# Shaping a nanobody to the strands and helices of SecB

This site asks a binder to handle oily and polar chemistry side by side. On SecB, a preprotein translocase subunit from a Candidatus Woesearchaeota archaeon, a strand offering backbone hydrogen bonds lies beside helices bearing nonpolar side chains, with charged lysines nearby. All structures and binding effects described here come from computation rather than measurement.

The target: MPIIGHQITKILGKRGEPEKNLKINANVELKDVRKHDVFIAGDKKPSLDFEFEFTIKYGETAGGININGILFYTGDKAELDKLDKMWKKDKKLEPDMVIGVLNRAMELGYIESIPLSERLRLPPPMRLPHFVKEENQKK

The starting nanobody: EVQLVESGGGLVQAGESLRLSCAASGSDSVFLKMGWYRQPPGKQREGVAAINLFGGTEYAESVKGRFAISKANAKNTVYLQMNSLRPEDTAVYYCKVKELVLDYWGQGTQVTVSS

Structure prediction before any mutation:
């Protein structure tokens, strides 16, 4: 897995006007891709930086969460140069890379959003396991 | 090289339904958002409905409760079910998809609702 690190750059949450029948919508966007040398454990490594934004929207007025971050994707310098050139020319990436980047961004976004939703007294942004009561009408 | 093919437009009477579809070719792309815009005669293009990668939907107030956006199990086709159509819904309807940072637009399909 060539993603070797990340940096969360913004965490924003707000609570607004309560709503009935609250819809919770998650979203992820890729903001930019840049070639960059990063320091990880003291070593300088070539990186392709993926800037992302993850958002949770609570209905129209009830609140929202925004998480921005950067994923550090490393590889051979020649490979990263080729990928950077392809991005600059066509704004395209290899599908497996896109899936990996989006999955990691989504994972980090949810990790940051769950405790923030509780602090704002908003529902968790995804279903959590819970016990349910069986209905009394059997047979 | 994303190509969008819209279909399902036409002429209908008020109160009837139409289903628009938009197939996105160019194959291996991941689309973060897919949606529909419309341009009524003599007016500016306006958003109608959108669906994101997570299945979250957004609707313009004027169509809420009447229109439903959905995606096929194959992730490159988006649908707009338009119920209880009104003459005010008459417009050219455009499909829009967002790959990564680039937006792609369809050529549009005419929807005409007679009173």
């Amino acid at each position: 897995m060539p993603i070797i690190g990340h940096q969360i750059t913004k965490i924003l949450g707000k609570r607004g006007e309560p709503e009935k029948n609250l819809k919770i919508n998650a979203n992820v966007e890729l903001k930019d891709v840049r070639k960059h040398d990063v320091f990880i454990a003291g070593d300088k490594k070539p990186s392709l930086d993926f800037e992302f934004e993850f958002t949770i929207k609570y209905g129209e007025t009830a609140g929202g969460i925004n998480i921005n971050g950067i994923l550090f994707y490393t590889g051979d310098k020649a490979e990263l140069d080729k990928l950077d050139k392809m991005w600059k020319k066509d704004k395209k990436l290899e599908p497996d890379m896109v899936i990996g980047v989006l999955n990691r961004a989504m994972e980090l976004g949810y990790i940051e959003s769950i405790p923030l939703s509780e602090r704002l007294r908003l529902p968790p942004p995804m279903r959590l396991p819970h016990f349910v009561k069986e209905e009394n009408q059997k047979k | 090289e994303v190509q969008l093919v819209e279909s399902g437009g036409g002429l209908v009477q008020a109160g009837e339904s139409l289903r628009l579809s938009c197939a996105a070719s160019g194959s291996d792309s991941v689309f973060l958002k897919m949606g529909w815009y419309r341009q009524p005669p003599g007016k500016q293009r306006e958003g109608v409905a959108a669906i994101n990668l997570f299945g979250g939907t957004e609707y313009a107030e004027s169509v809420k409760g009447r229109f439903a956006i959905s995606k096929a199990n194959a992730k490159n086709t988006v649908y707009l079910q338009m119920n209880s159509l009104r003459p005010e819904d008459t417009a050219v309807y455009y499909c829009k998809v967002k790959e990564l940072v680039l937006d792609y637009w369809g050529q549009g399909t005419q929807v005409t609702v007679s009173s």

Residues are numbered sequentially along each chain, without an antibody numbering scheme. Each candidate makes one substitution in the running best and is compared with it.

## 1. Leu32→Met

What does Leu32→Met do to complex formation? In the nanobody's CDR1 loop, Leu32 rests against the target's Glu29 and Leu102.

Complex formation is predicted to be essentially unaffected, so the starting design stays. Methionine touches only target Leu102. Elsewhere, nanobody Asn52 loses its hydrogen bond to the backbone of target Ala26 while new packing appears, and these changes may cancel.

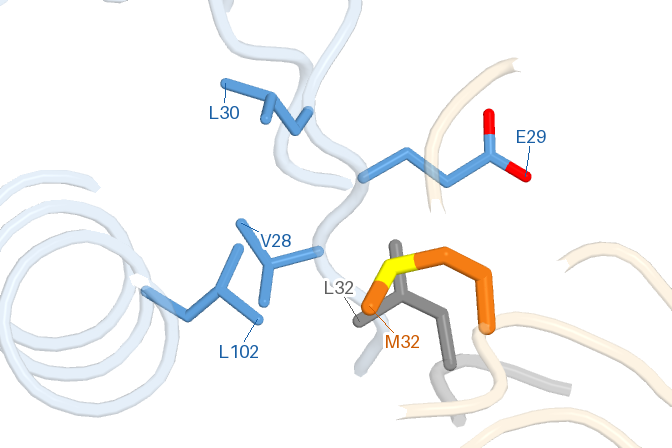
Leu32→Met near target Val28, Glu29, Leu30 and Leu102, with the old side chain gray, the new one orange and the target blue. Only one of the repeated predictions is pictured each time, with dashes for its possible hydrogen bonds; the description keeps to bonds found in a majority of the models.

## 2. Leu100→Pro

Does binding get better or worse with Leu100→Pro? This CDR3 leucine nestles among the target's Leu30, Trp87, Leu93 and Val98.

Far worse, the prediction says, and leucine stays. No reliable bound arrangement emerges. Proline has less reach and restricts the backbone, which may distort the loop.

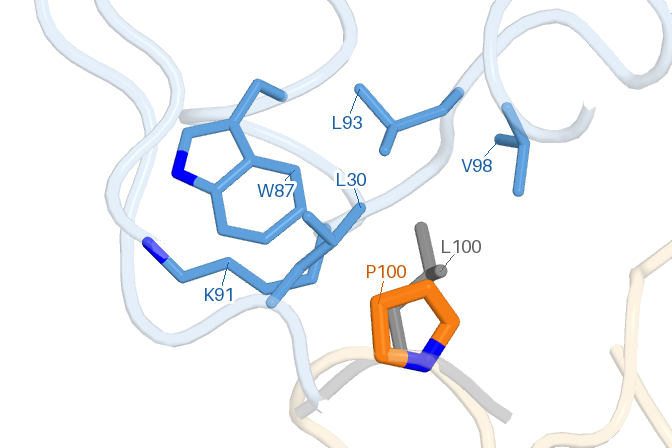
Leu100→Pro with target Leu30, Trp87, Lys91, Leu93 and Val98.

## 3. Leu102→Asp

Can Leu102→Asp be regarded as beneficial? The nanobody's own Leu102, in CDR3, lies against target Lys91.

No, it is predicted to be severely detrimental and is dropped. The model cannot place this candidate with confidence. An acid beside a lysine sounds attractive, but aspartate gives up nonpolar surface and may be repelled by nearby target Asp90.

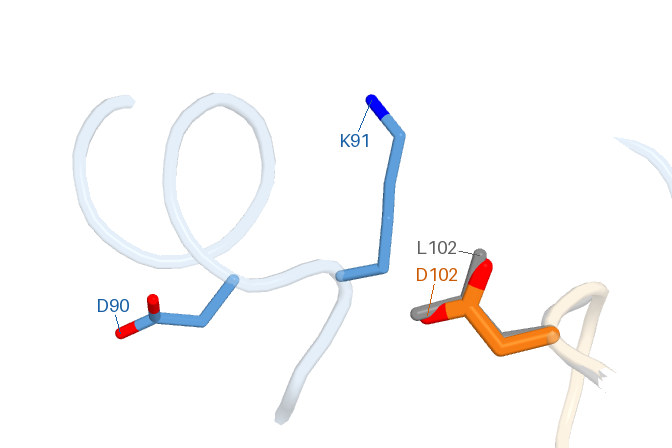
Leu102→Asp, laid onto the earlier design's pose, with target Asp90 and Lys91.

## 4. Leu100→Gln

Suppose Leu100→Gln is introduced, replacing the CDR3 contact with target Leu30, Trp87, Leu93 and Val98. Is binding predicted to drop?

No, it is predicted to rise, and this becomes the running best. Glutamine touches target Lys92 and Val98 and hydrogen-bonds to the backbone of Leu93. Next door, nanobody Val101 gains contact with target Leu30 and Lys31, although nanobody Val30 leaves Val98. The amide probably satisfies a backbone group that leucine could only cover.

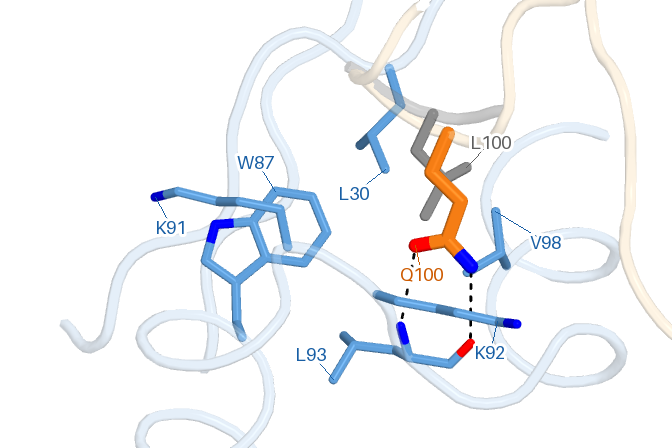
Leu100→Gln with target Leu30, Trp87, Lys91, Lys92, Leu93 and Val98.

## 5. Phe54→Met

Does Phe54→Met make the nanobody stick better? In CDR2, Phe54 meets the target's strand at Asn27 and Val28 and a helix at Met106.

Yes, predicted binding improves, and Met54 is carried forward. It keeps those partners and also reaches target Ala26 and Tyr110. A flexible chain seems to follow the surface between strand and helix better than a rigid ring.

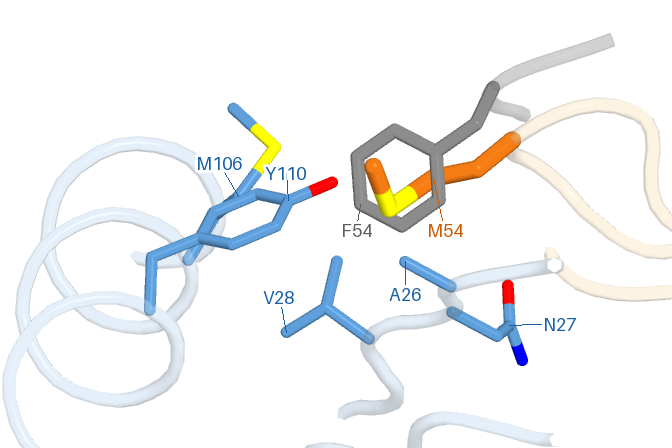
Phe54→Met with target Ala26, Asn27, Val28, Met106 and Tyr110.

## 6. Leu102→Phe

How does Leu102→Phe affect complex formation? The CDR3 leucine still leans on target Lys91.

Complex formation is predicted to be strongly disfavoured, so the running best stands. With no trustworthy pose to inspect, a poor fit for the larger ring is only a guess.

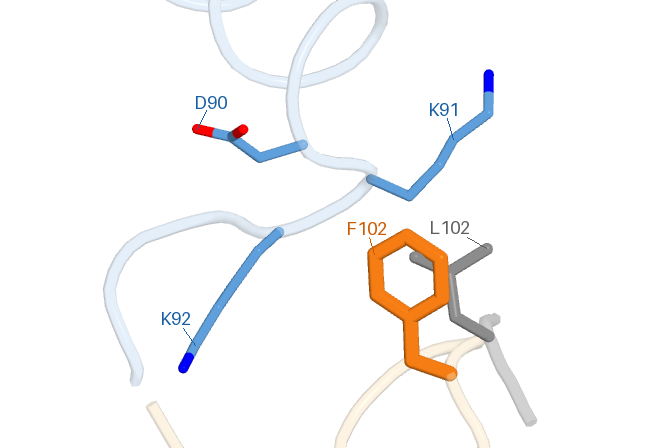
Leu102→Phe with target Asp90, Lys91 and Lys92.

## 7. Leu32→Met

With Gln100 and Met54 in place, is binding better or worse with Leu32→Met? Nanobody Leu32 now touches the target's Glu29 and Leu30.

Better, according to the prediction, and this candidate becomes the running best. Methionine holds both contacts and extends to target Leu102, bridging strand and helix. The same substitution was neutral earlier, so its value apparently depends on how the surrounding loops sit.

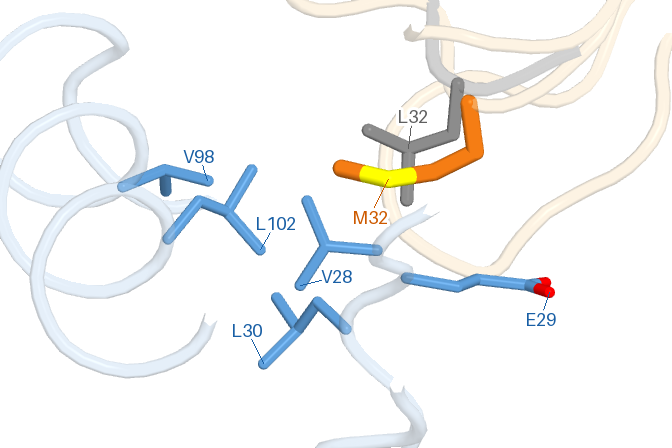
Leu32→Met with target Val28, Glu29, Leu30, Val98 and Leu102.

## 8. Met54→Tyr

Is Met54→Tyr beneficial for engaging the target? Nanobody Met54 currently contacts target Ala26, Asn27, Val28 and Met106, and its backbone hydrogen-bonds to Asn27.

No, it is predicted to be detrimental, and methionine stays. Tyrosine loses Ala26 and the hydrogen bond. Nanobody Leu53 also loses its backbone bond to Asn27, and Met32 parts from target Glu29 and Leu30. The ring may push the nanobody off the strand, consistent with methionine's edge over phenylalanine.

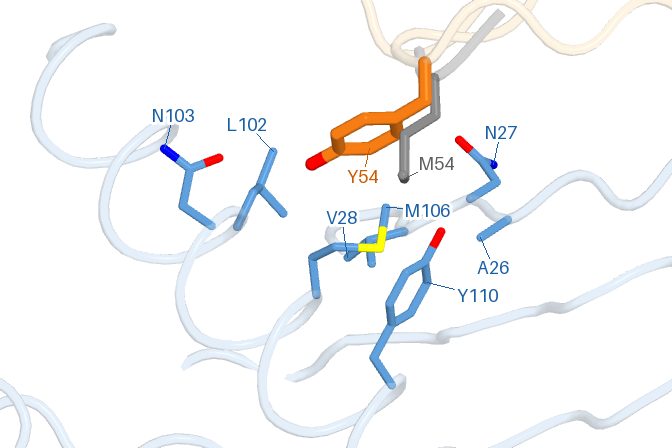
Met54→Tyr with target Ala26, Asn27, Val28, Leu102, Asn103, Met106 and Tyr110.

## 9. Leu102→Phe

Suppose Leu102→Phe is made now that Met32 is present, again changing the CDR3 residue against target Lys91. Is binding predicted to drop?

Yes, it is predicted to drop, and leucine is retained. This time phenylalanine is modelled against Lys91, just as leucine is. The contacts do not explain the loss, though the ring has now fared poorly in both backgrounds.

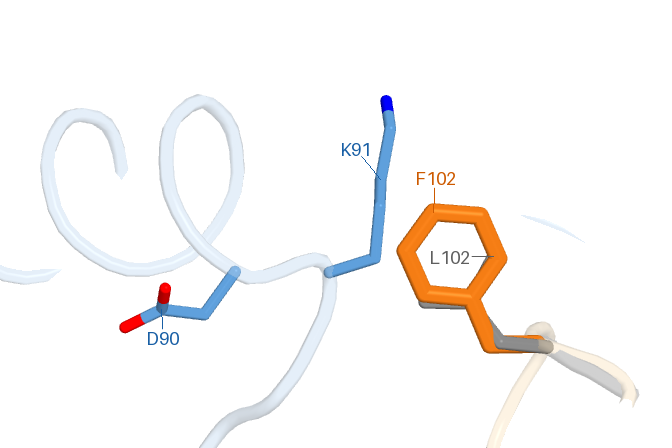
Leu102→Phe with target Asp90 and Lys91.

## 10. Asp28→Ser

Does Asp28→Ser help the nanobody stick? This CDR1 aspartate sits against target Pro95.

No, predicted binding stays roughly where it was, and Asp28 remains. Serine leaves Pro95 and only grazes target Lys92, suggesting that neither the charge nor the proline contact contributes much.

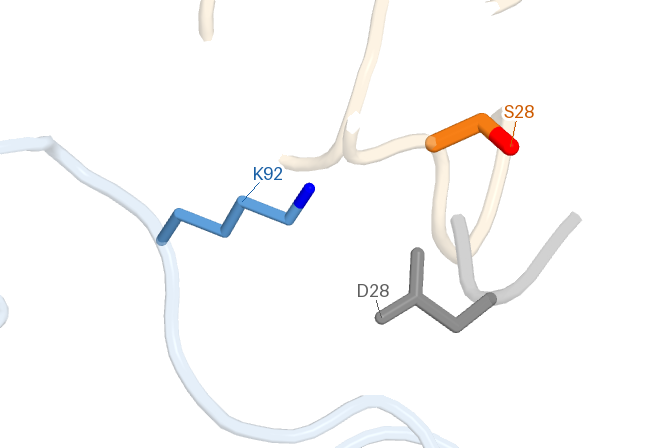
Asp28→Ser near target Lys92, with the old binder laid onto the new pose.

## 11. Asn52→Ser

What happens to complex formation with Asn52→Ser? In CDR2, Asn52 rests on target Asn27.

It is predicted to be about as favourable as before, so the running best is unchanged. Serine keeps the contact and adds a hydrogen bond to Asn27, while the backbone of nanobody Asp28 bonds to target Lys92. Such bonds may merely replace ones made with water.

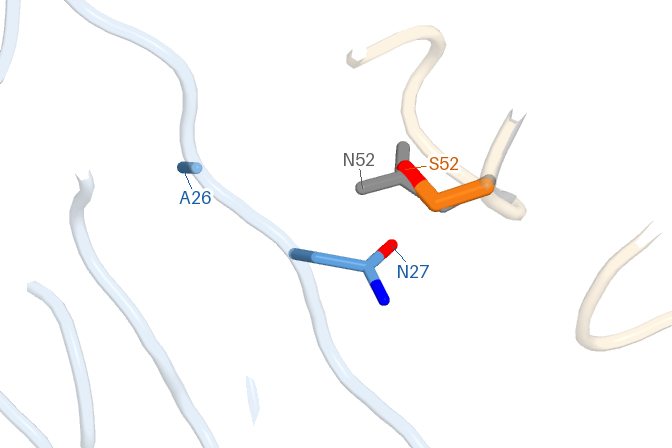
Asn52→Ser with target Ala26 and Asn27.

## 12. Met32→Phe

Is binding better or worse with Met32→Phe? The CDR1 methionine spans the target's Glu29, Leu30 and Leu102.

Much worse in the prediction, and Met32 stays. Phenylalanine touches target Val98 and Leu102 but loses the strand. Nanobody Val30 comes away from target Pro95 and Val98, and nanobody Leu53 loses its backbone bond to Asn27. A space that accepts leucine and methionine seems unable to take a ring without displacing the neighbours.

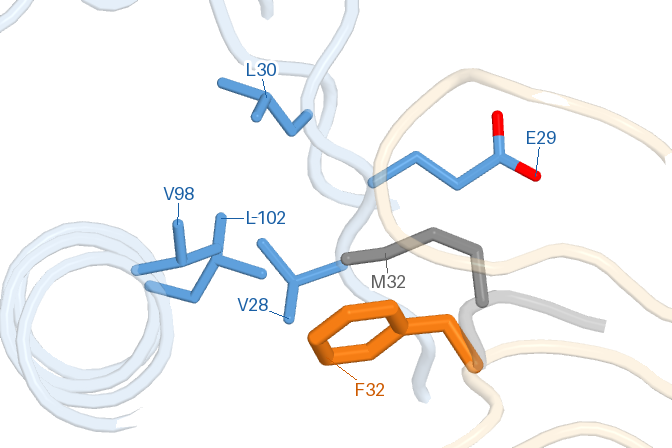
Met32→Phe with target Val28, Glu29, Leu30, Val98 and Leu102.

## 13. Glu99→Asp

Can Glu99→Asp be counted as beneficial? In CDR3, Glu99 lies along target Lys92 and forms a salt bridge with it.

No, it is predicted to be inconsequential, and glutamate is kept. The shorter acid loses the packing but preserves the salt bridge, which may be what matters. Nanobody Ser27 gains a backbone bond to Lys92, possibly offsetting some lost CDR1 packing and the approach of nanobody Asp28 to the similarly charged target Glu94.

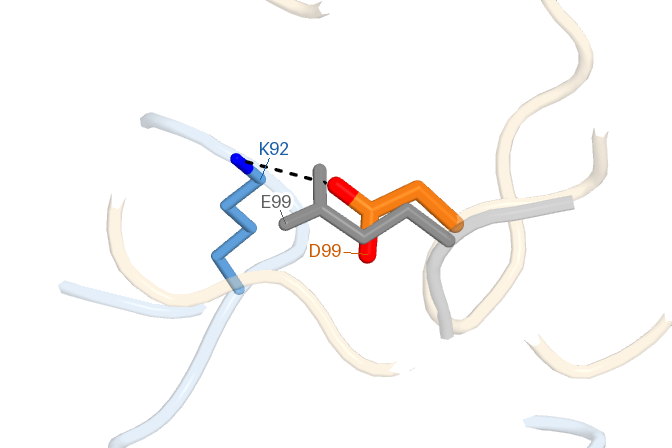
Glu99→Asp with target Lys92.

## 14. Leu102→Ile

Assume Leu102→Ile is introduced at the CDR3 contact with target Lys91. Is binding predicted to fall?

No, it is predicted to stay level, and the running best keeps leucine. Isoleucine makes the same contact. Set beside aspartate and phenylalanine, this suggests that a medium aliphatic side chain suits the lysine's hydrocarbon stem.

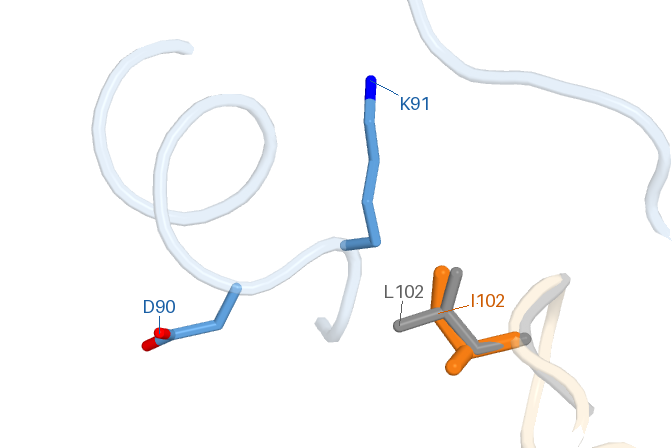
Leu102→Ile with target Asp90 and Lys91.

## 15. Asp28→Asn

Does Asp28→Asn make the nanobody hold on better? The CDR1 aspartate's partner is still target Pro95.

No, predicted binding barely moves, and the substitution is not adopted. Asparagine keeps the proline contact without the charge, another sign that this position is tolerant.

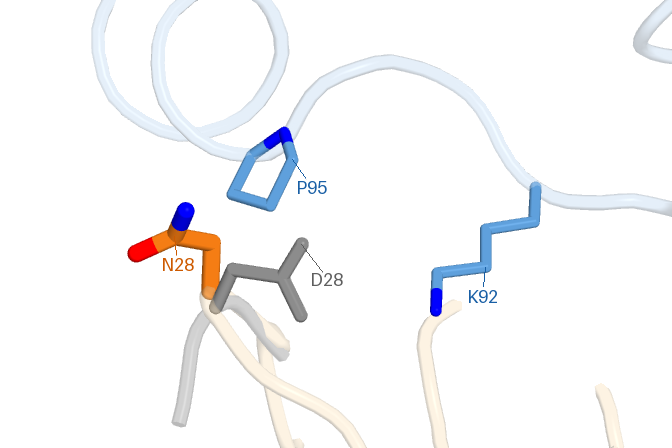
Asp28→Asn with target Lys92 and Pro95.

## 16. Val30→Leu

What does Val30→Leu mean for complex formation? In CDR1, Val30 covers the target's helical Pro95, Val98 and Ile99.

Complex formation is predicted to be largely unaffected, so valine stays. Leucine retains Val98 and Ile99 but loses Pro95. Nanobody Asp28 gains a backbone bond to target Lys92 while nearing the negative Glu94. Either aliphatic residue appears adequate for this oily patch.

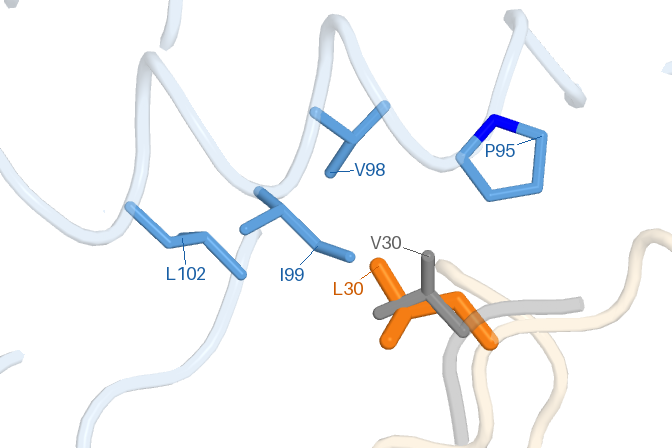
Val30→Leu with target Pro95, Val98, Ile99 and Leu102.

## 17. Glu58→Asp

Does binding get better or worse with Glu58→Asp? This CDR2 glutamate only brushes target Lys57.

Most likely neither, by the prediction, and Glu58 remains. Aspartate forms a salt bridge with Lys57, but if the pair is exposed to water, it may be worth little.

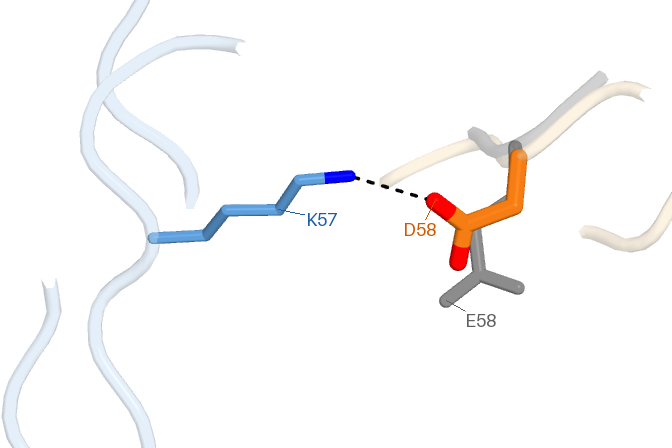
Glu58→Asp with target Lys57.

## What this target wants

The best design overall is candidate 7, which combines Leu100→Gln, Phe54→Met and Leu32→Met. It is predicted to bind far better than the starting nanobody, with a confidently modelled interface.

Its sequence: EVQLVESGGGLVQAGESLRLSCAASGSDSVFMKMGWYRQPPGKQREGVAAINLMGGTEYAESVKGRFAISKANAKNTVYLQMNSLRPEDTAVYYCKVKEQVLDYWGQGTQVTVSS

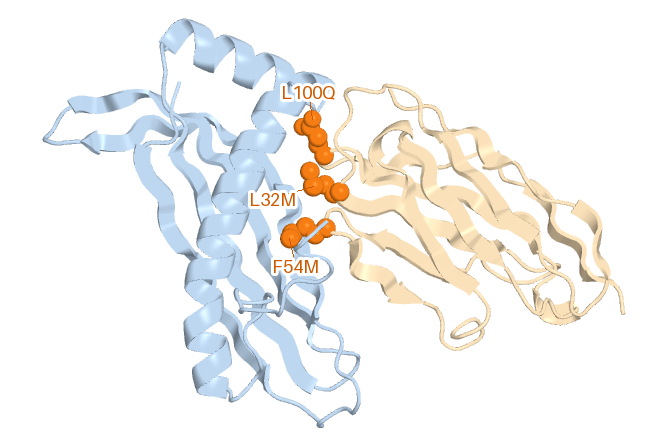
The final complex, with the target pale blue, the nanobody pale orange and the side chains that differ from the start as orange spheres.

The predictions favour flexible, nonpolar side chains where the target's strand meets its helices. Methionine suits nanobody position 54, against target Ala26 to Val28 and Met106, and, once the other substitutions are present, position 32, against target Glu29, Leu30 and Leu102. Nanobody Leu53 and Met54 add backbone hydrogen bonds to target Asn27, while valine or leucine at position 30 covers the helix.

In CDR3, they favour glutamine at 100 to bond with the backbone of target Leu93, and leucine or isoleucine at 102 against target Lys91. Either acid at 99 pairs with target Lys92. Nanobody Val101, on target Trp87 and its neighbours, and the salt bridge from framework Lys64 to target Glu60 also feature, though neither is varied.

They disfavour the aromatic rings tried at nanobody positions 32, 54 and 102, proline at 100 and aspartate at 102. Modest polar swaps at 28, 52 and 58 bring no predicted gain, even when they add a hydrogen bond or salt bridge.